The starting design is a helical minibinder of 66 residues, modelled against the medium/long-chain acyl-CoA thioesterase YigI from Rhodobacterales. It lays its first and third helices across several of the target's strands and the adjoining loops. All structures and effects on binding described here are computed predictions, not laboratory measurements.

Target sequence: MTMTPADAQSVLEHAFAPWVKALDLTITDISPQGATLTMPITDDLARIGGIISGQALAAMADTSMVFAAMGFLGEPKPVATTNLDTVFLRPGTGDLIRCDAEIVRAGKALIFCRASMTAMPSDKLVATATATFFLPS

Starting binder sequence: QFDEEDFYDVFDEVEDPIEEAQKNPEAIEKLAEKFAEKLEEVKDSKYYDRIRRIFINVLRLIRERQ

Computed backbone of the complex, before any changes:
């Protein structure tokens, strides 16, 4: 059983809080190994100078890693974040941020993920993140 | 040396107690005891604080569902 990007996009549209949806995230790939999302750098999400906010990057990372977990599970099971650690490396400028989220380790109750956020079109690494998700049974 | 693979192994070792505590509310104290034992075993690791935070949040999340 696998989720498609269209399935994941539908989950985002119907099951996430309105402020998360305001990030305008697009799921471009999802598989048992991870997920790739994009977030446009819009005036609503950027500071003066066109620099994407750290809050938007942290929310993108958390959401992208949740979809990586759903990709691993093959279904839209709710997961709970136990921790999210985001490291900001460069100002995020340009057209969009691409987040590549991946499964690092998965057990029965805990899924460990990491993510890299790259500004496009420059292809520069802007931020990284890690998260651990708890699977309620 | 306690490396990253050892970090993930900690959580493999407590999988069964976690599953039991999710099923049986009375098992949560045993889970907390198991977590404390594991934390003592890894107290000198550079991963200690990260493991502790995950354990605390797992206990909180289980309690919230009960």
């Amino acid at each position: 059983m696998t989720m498609t990007p269209a399935d994941a996009q539908s989950v985002l549209e119907h099951a996430f809080a309105p402020w998360v949806k305001a990030l305008d995230l697009t799921i471009t790939d999802i598989s048992p190994q991870g997920a790739t999302l994009t977030m446009p750098i819009t005036d609503d999400l950027a500071r003066i100078g066109g620099i994407i906010s750290g809050q938007a990057l942290a929310a993108m990372a958390d959401t992208s890693m949740v979809f990586a977990a759903m990709g691993f599970l093959g279904e839209p099971k709710p997961v709970a974040t136990t921790n999210l650690d985001t490291v900001f490396l460069r100002p995020g400028t340009g057209d969009l941020i691409r987040c590549d989220a991946e499964i690092v380790r998965a057990g029965k109750a805990l899924i460990f993920c990491r993510a890299s956020m790259t500004a496009m079109p420059s292809d520069k690494l802007v931020a990284t993140a890690t998260a651990t998700f708890f699977l309620p049974s | 040396q306690f490396d990253e693979e050892d970090f993930y192994d900690v959580f493999d070792e407590v999988e069964d107690p976690i599953e039991e505590a999710q099923k049986n509310p009375e098992a949560i104290e045993k889970l907390a005891e198991k977590f404390a034992e594991k934390l003592e075993e890894v107290k000198d690791s550079k991963y200690y604080d990260r493991i502790r935070r995950i354990f605390i949040n797992v206990l909180r999340l289980i309690r919230e569902r009960q």

On the binder's first helix, Phe7, Tyr8 and Phe11 gather around target Phe112, while Glu5, Asp9 and Asp12 form salt bridges with target Arg105. Further along, Glu15 and Asp16 meet the target loop at Lys108, and Gln22 reaches the target's C-terminal end. On the third helix, Arg53 pairs with target Asp85, Ile54 touches target Leu110 and Thr132, and Asn57 hydrogen-bonds to the backbone of target Thr82. Binder Val58, Leu61 and Ile62 surround target Phe134, and Arg65 rests on target Pro136. This design is the first running best, and each candidate is made from the running best and compared with it.

The first candidate changes binder Tyr8 to Glu. The predicted effect is strongly negative. Tyrosine lies against target Val104, Arg105 and Phe112, whereas the glutamate version cannot be placed reliably. An acid might seem a natural partner for Arg105, but this patch is largely nonpolar and probably needs a side chain that can cover it.

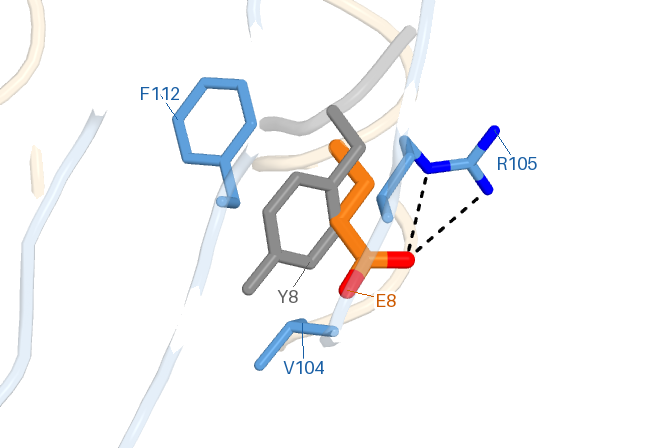
Binder Tyr8 to Glu beside target Val104, Arg105 and Phe112, with the old side chain in gray, the new one in orange and target residues in blue. Throughout, dashed lines are the polar contacts of just the one model drawn; the text counts only contacts that most of the models share.

Changing binder Tyr8 to Leu is predicted to be beneficial. Leucine keeps the contacts with target Val104, Arg105 and Phe112, and binder Glu19 now touches target Lys108. Since the partners of position 8 are unchanged, a compact aliphatic side chain may simply fit them better than a phenol ring. This candidate becomes the running best.

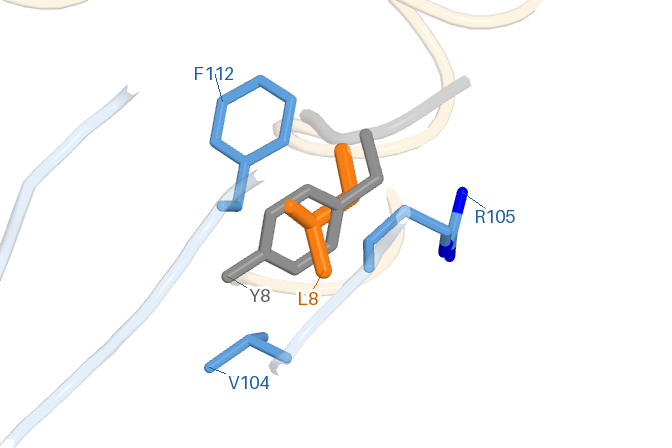
Binder Tyr8 to Leu, with target Val104, Arg105 and Phe112.

The next candidate combines binder Phe11 to Met with Asp16 to Trp, and is predicted to be neutral. Methionine keeps target Phe112 but leaves Leu110, and tryptophan gives up the salt bridge to target Lys108 without finding a lasting partner. Elsewhere, binder Glu4 pairs with target Arg114, and Glu15 shifts its packing from target Lys108 to Ala109, where it also bonds to the backbone. Gains and losses may cancel, and neither edit is kept.

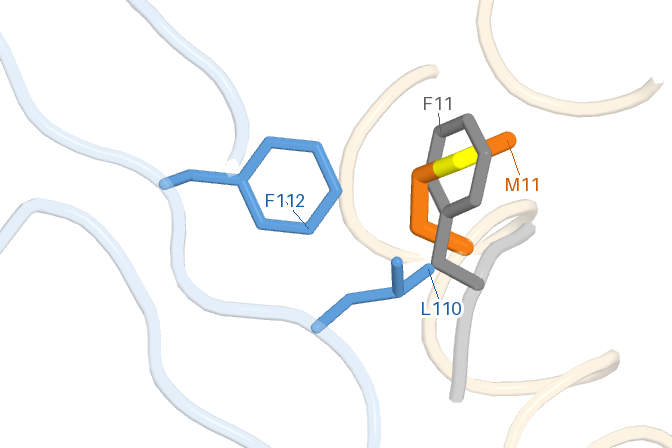
Binder Phe11 to Met, with target Leu110 and Phe112.

On the third helix, binder Leu61 to Arg ranks lower and is dropped. Arginine still touches target Ala80 and Phe134, and adds a hydrogen bond to the backbone of Thr81. That bond apparently does not repay the cost of putting a charged group on a nonpolar surface.

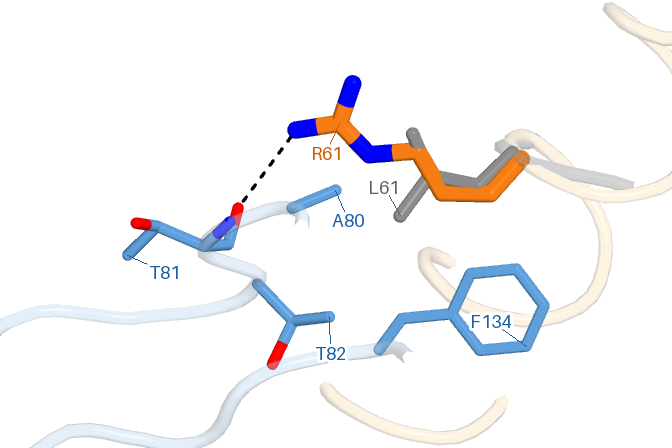
Binder Leu61 to Arg, with target Ala80, Thr81, Thr82 and Phe134.

With binder Glu15 to Gln and Arg50 to Lys together, the design comes out ahead in the prediction. Glu15 hydrogen-bonds to the backbone of target Lys108 alone; Gln15 bonds to the backbone of Lys108, Ala109 and Leu110 while lying against Gly107 and Leu110. An amide both donates and accepts hydrogen bonds, which suits exposed backbone. Lys50 forms a salt bridge with target Asp85, where Arg50 had no consistent partner. Binder Ile18 and Val58 also gain packing against target Leu110, as does Asp12 against target Arg105. The credit cannot be divided between the edits, and both enter the running best.

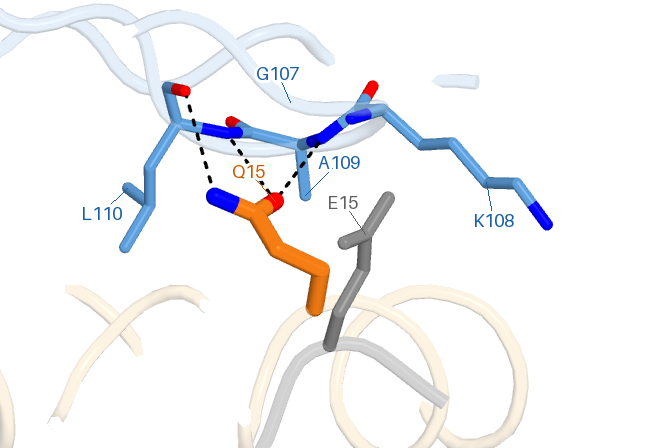
Binder Glu15 to Gln, with target Gly107, Lys108, Ala109 and Leu110.

Binder Leu61 to Ser is predicted to be deleterious. Serine still reaches target Phe134 but loses Ala80, and binder Val58 leaves target Leu110, although Ile18 gains target Phe134. As with arginine, a polar side chain seems a poor cover for this patch, so Leu61 stays.

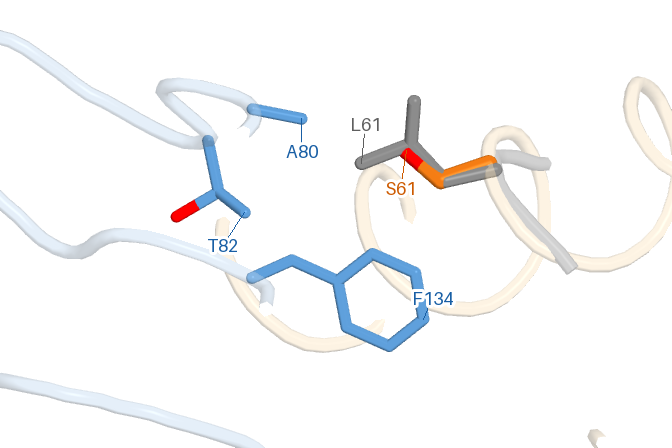
Binder Leu61 to Ser, with target Ala80, Thr82 and Phe134.

One residue along, binder Ile62 to Phe ranks far lower. Either side chain touches target Phe134, but with the ring in place binder Val58 loses target Leu110 and Phe134, and Asp16 loses its bridge to target Lys108. Binder Ile18 gains Phe134. The bulkier residue probably disturbs its neighbours' packing, and isoleucine is retained.

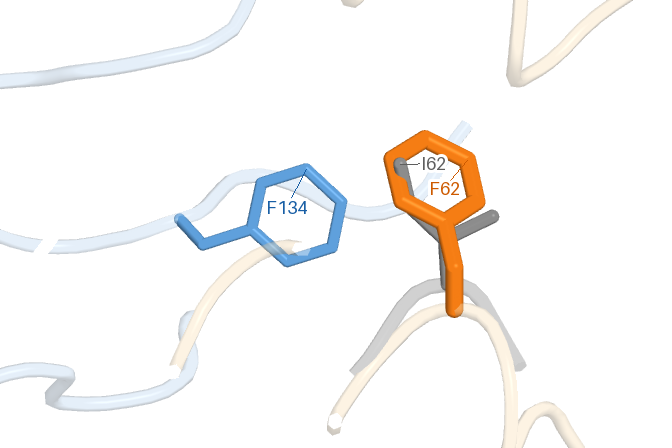
Binder Ile62 to Phe, with target Phe134.

For binder Phe11 to Leu, the predicted effect is positive. Leucine holds target Phe112 and releases Leu110. Binder Ile18 gains target Phe134, while the Asp16 salt bridge and the contact of Val58 with target Leu110 disappear. These contacts do not readily explain the gain, though leucine may let the helix settle more comfortably. Leu11 joins the running best.

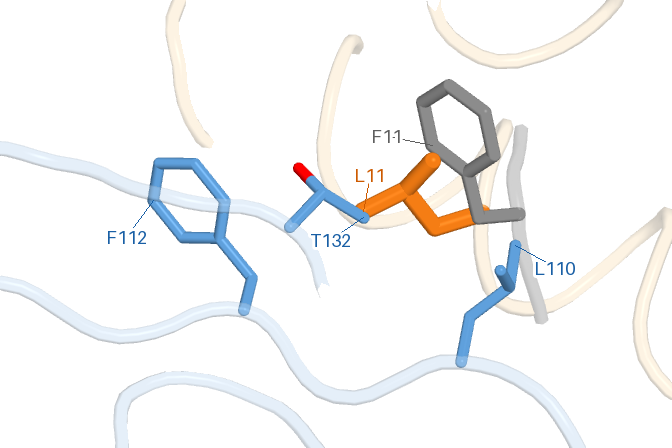
Binder Phe11 to Leu, with target Leu110, Phe112 and Thr132.

Binder Gln15 to Tyr comes out far behind in the prediction. The ring lies against target Ala106, Gly107 and Leu110, but makes none of glutamine's hydrogen bonds to the loop backbone. Binder Leu11 and Asp12 also lose their packing against target Phe112 and Arg105, respectively. The amide appears to anchor this part of the helix, and Gln15 stays.

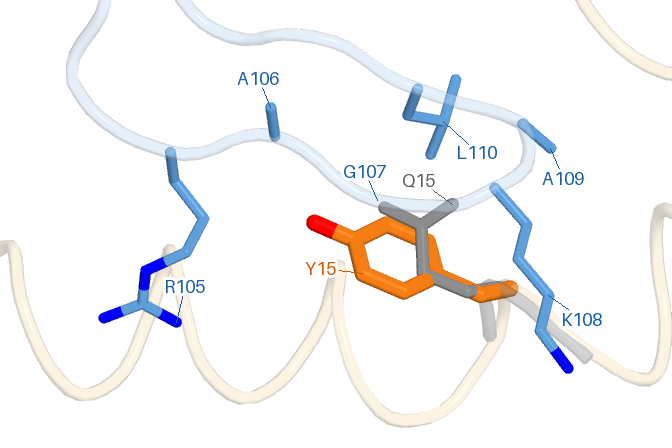
Binder Gln15 to Tyr, with the target segment from Arg105 to Leu110.

Near the binder's C-terminus, Arg65 to His is predicted to be neutral and is not adopted. Histidine remains against target Pro136 but loses the hydrogen bond to the backbone of Ser137, suggesting that this bond contributes little.

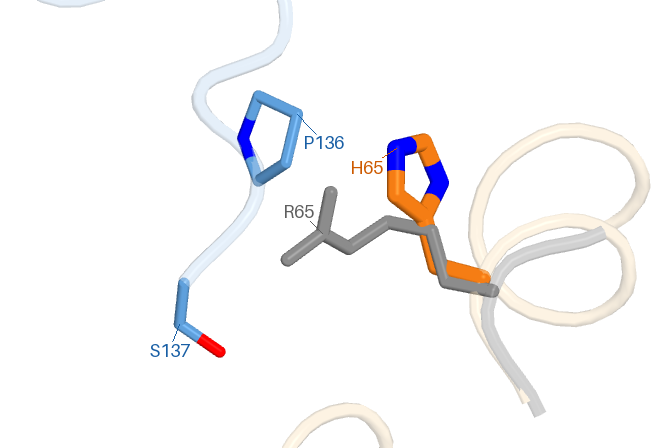
Binder Arg65 to His, with target Pro136 and Ser137.

Binder Arg65 to Leu ranks about level with the running best, which is unchanged. Leucine also keeps only the contact with target Pro136, so neither charge nor polarity seems necessary here.

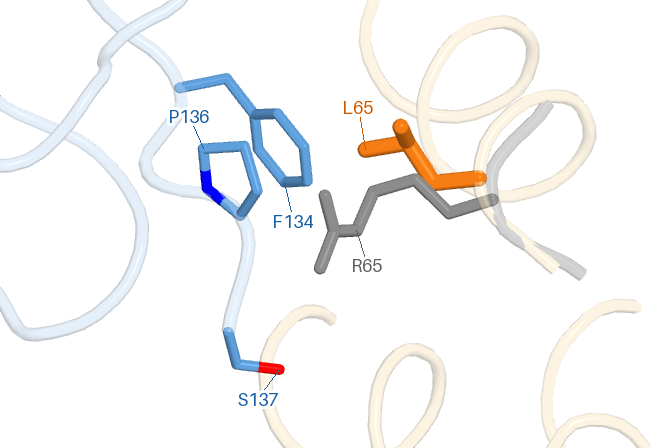
Binder Arg65 to Leu, with target Phe134, Pro136 and Ser137.

Another candidate pairs binder Glu4 to Pro with Gln15 to Trp. It is predicted to be strongly deleterious and is discarded. In the running best, Glu4 pairs with target Arg114 and Gln15 holds the loop backbone; after the edits, no reliable arrangement emerges. Proline removes the charge and can distort a helix, and tryptophan cannot reproduce the amide's bonding, so either or both could be responsible.

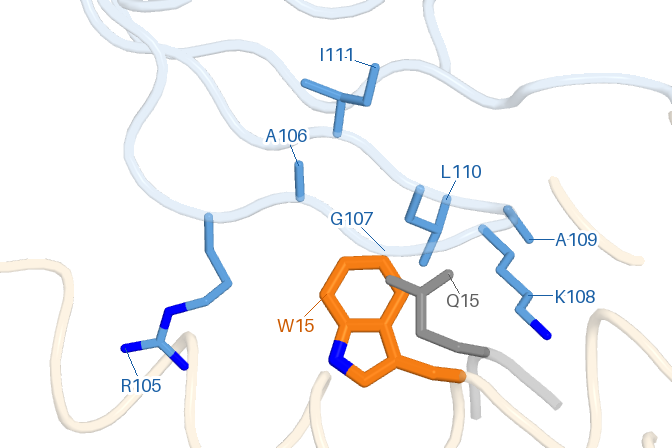
Binder Gln15 to Trp, with the target segment from Arg105 to Ile111.

Binder Asp16 to Ser makes no appreciable difference to the prediction. Asp16 has already lost its bridge to target Lys108 in the running best, and serine finds no steady partner either. The position appears to matter little, and the edit is not kept.

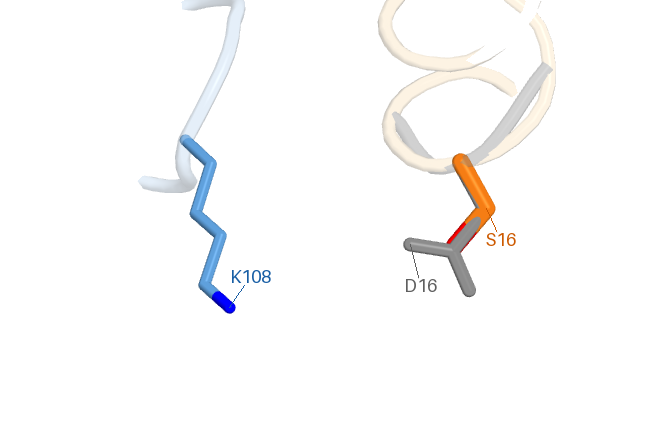
Binder Asp16 to Ser, with target Lys108.

Changing binder Leu8 to Tyr restores the starting residue, and the candidate ranks far lower. Tyrosine touches the same target residues, Val104, Arg105 and Phe112, but binder Asp9 loses its salt bridge to Arg105. The larger ring may displace that arginine from its acidic partner. Leu8 stays, now favored by comparisons in both directions.

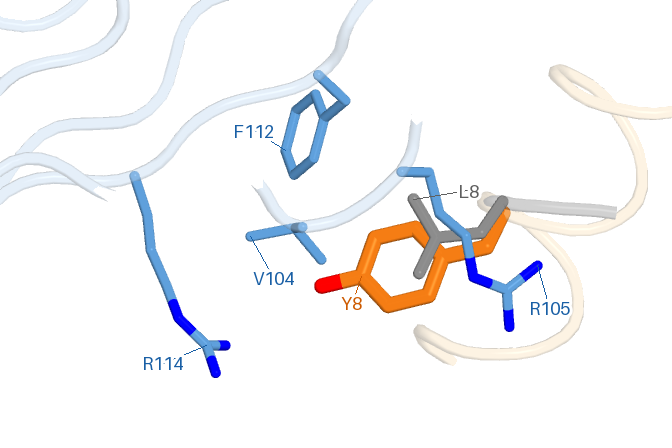
Binder Leu8 to Tyr, with target Val104, Arg105, Phe112 and Arg114.

The predicted effect of binder Ile54 to Met is neutral. Isoleucine at this stage touches target Asn83 and Thr132, and methionine keeps only Thr132. Binder Lys50 gains a backbone hydrogen bond with target Asn83, while Asp9 loses its bridge to target Arg105, so that loss alone need not be costly. The site seems to accept either nonpolar residue, and Ile54 remains.

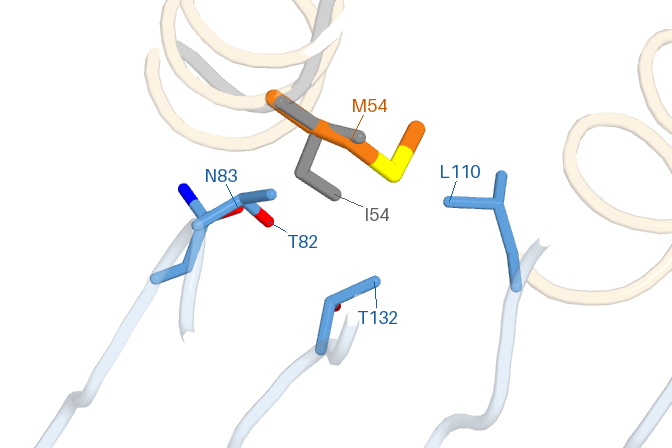
Binder Ile54 to Met, with target Thr82, Asn83, Leu110 and Thr132.

Binder Asp12 to Tyr together with Leu61 to His comes out far behind in the prediction. Tyrosine gives up both the salt bridge and the packing with target Arg105, and binder Asp9 loses its bridge too. Histidine keeps target Ala80 and Phe134, and binder Ile54 gains target Thr82. Weaker charge pairing and a more polar position 61 are both plausible causes, and neither edit is carried forward.

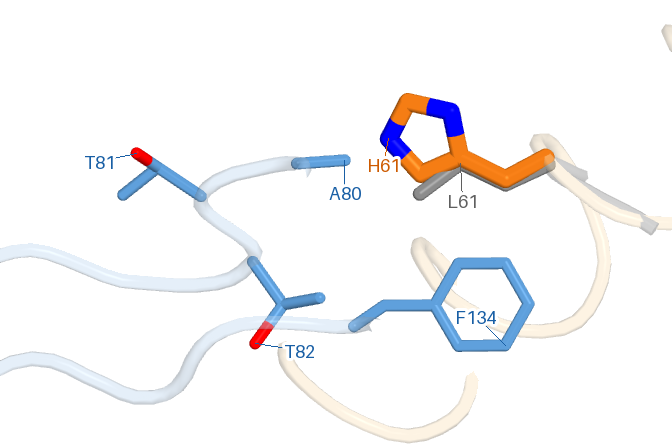
Binder Leu61 to His, with target Ala80, Thr81, Thr82 and Phe134.

When binder Asp12 to Glu is combined with Gln15 to Leu, the predicted effect is strongly negative. Glutamate preserves the interactions with target Arg105, whereas leucine touches only target Leu110 and cannot hydrogen-bond to the loop. Binder Leu8, Leu11 and Ile18 lose target Val104, Phe112 and Phe134, respectively. Loss of the amide is the likelier cause, though it is not isolated here. The running best stands.

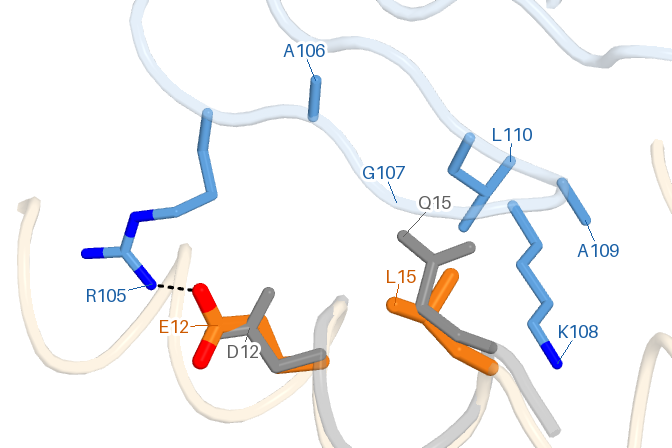
Binder Gln15 to Leu and Asp12 to Glu, with the target segment from Arg105 to Leu110.

Binder Arg65 to Glu reverses a charge and is predicted to be neutral. Glutamate keeps the contacts with target Pro136 and the Ser137 backbone, and adds a hydrogen bond to the serine itself. Binder Gln22 meanwhile loses its packing on Pro136 and its bonds to Ser137. One residue seems to take over from the other, and the edit is left aside.

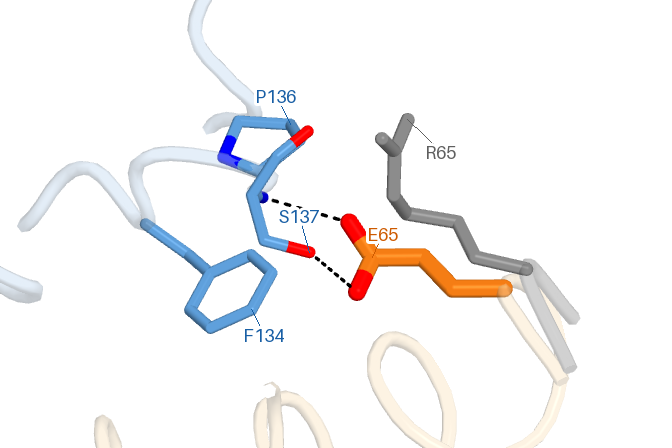
Binder Arg65 to Glu, with target Phe134, Pro136 and Ser137.

A candidate carrying binder Asp12 to Gly and Arg65 to Asp ranks lower and is not kept. Glycine loses target Arg105 and generally destabilizes helices. The short aspartate only grazes target Pro136 and Ser137, and binder Gln22 again loses Pro136 and its bonds to Ser137. The tolerance of position 65 so far points toward glycine as the cause, but both edits may contribute.

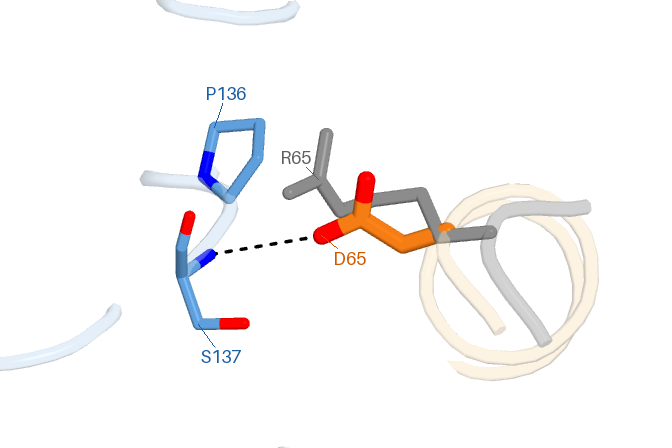
Binder Arg65 to Asp, with target Pro136 and Ser137.

The best design overall carries Tyr8 to Leu, Phe11 to Leu, Glu15 to Gln and Arg50 to Lys. It ranks far higher than the starting design, and its interface is predicted with confidence.

Final binder sequence: QFDEEDFLDVLDEVQDPIEEAQKNPEAIEKLAEKFAEKLEEVKDSKYYDKIRRIFINVLRLIRERQ

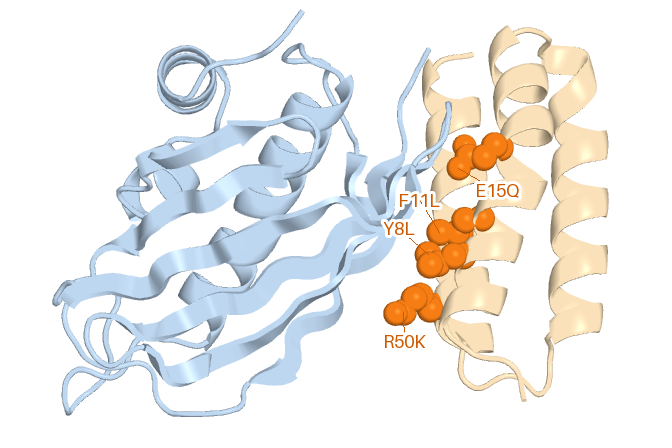
The final complex, with the target in pale blue, the binder in pale orange and the side chains that differ from the start as orange spheres.

Against this target, the predictions favor a binder that covers Phe112 and Phe134 with closely fitting nonpolar side chains. Around target Phe112, that means leucines at binder positions 8 and 11 alongside Phe7. Around target Phe134, it means binder Ile18, Val58, Leu61 and Ile62. They also favor glutamine at position 15, whose amide bonds to the target backbone from Lys108 to Leu110. The preferred design matches charges as well, with Glu5, Asp9 and Asp12 facing target Arg105, Glu4 facing target Arg114, and Lys50 and Arg53 facing target Asp85.

Binder positions 16 and 65 appear tolerant, and position 54 accepts methionine. The predictions argue against glutamate or tyrosine at 8, a charged or small polar residue at 61, and phenylalanine at 62. They also disfavor trading the amide at 15 for an aromatic or nonpolar group and, on the evidence of paired edits only, removing the acid at 12.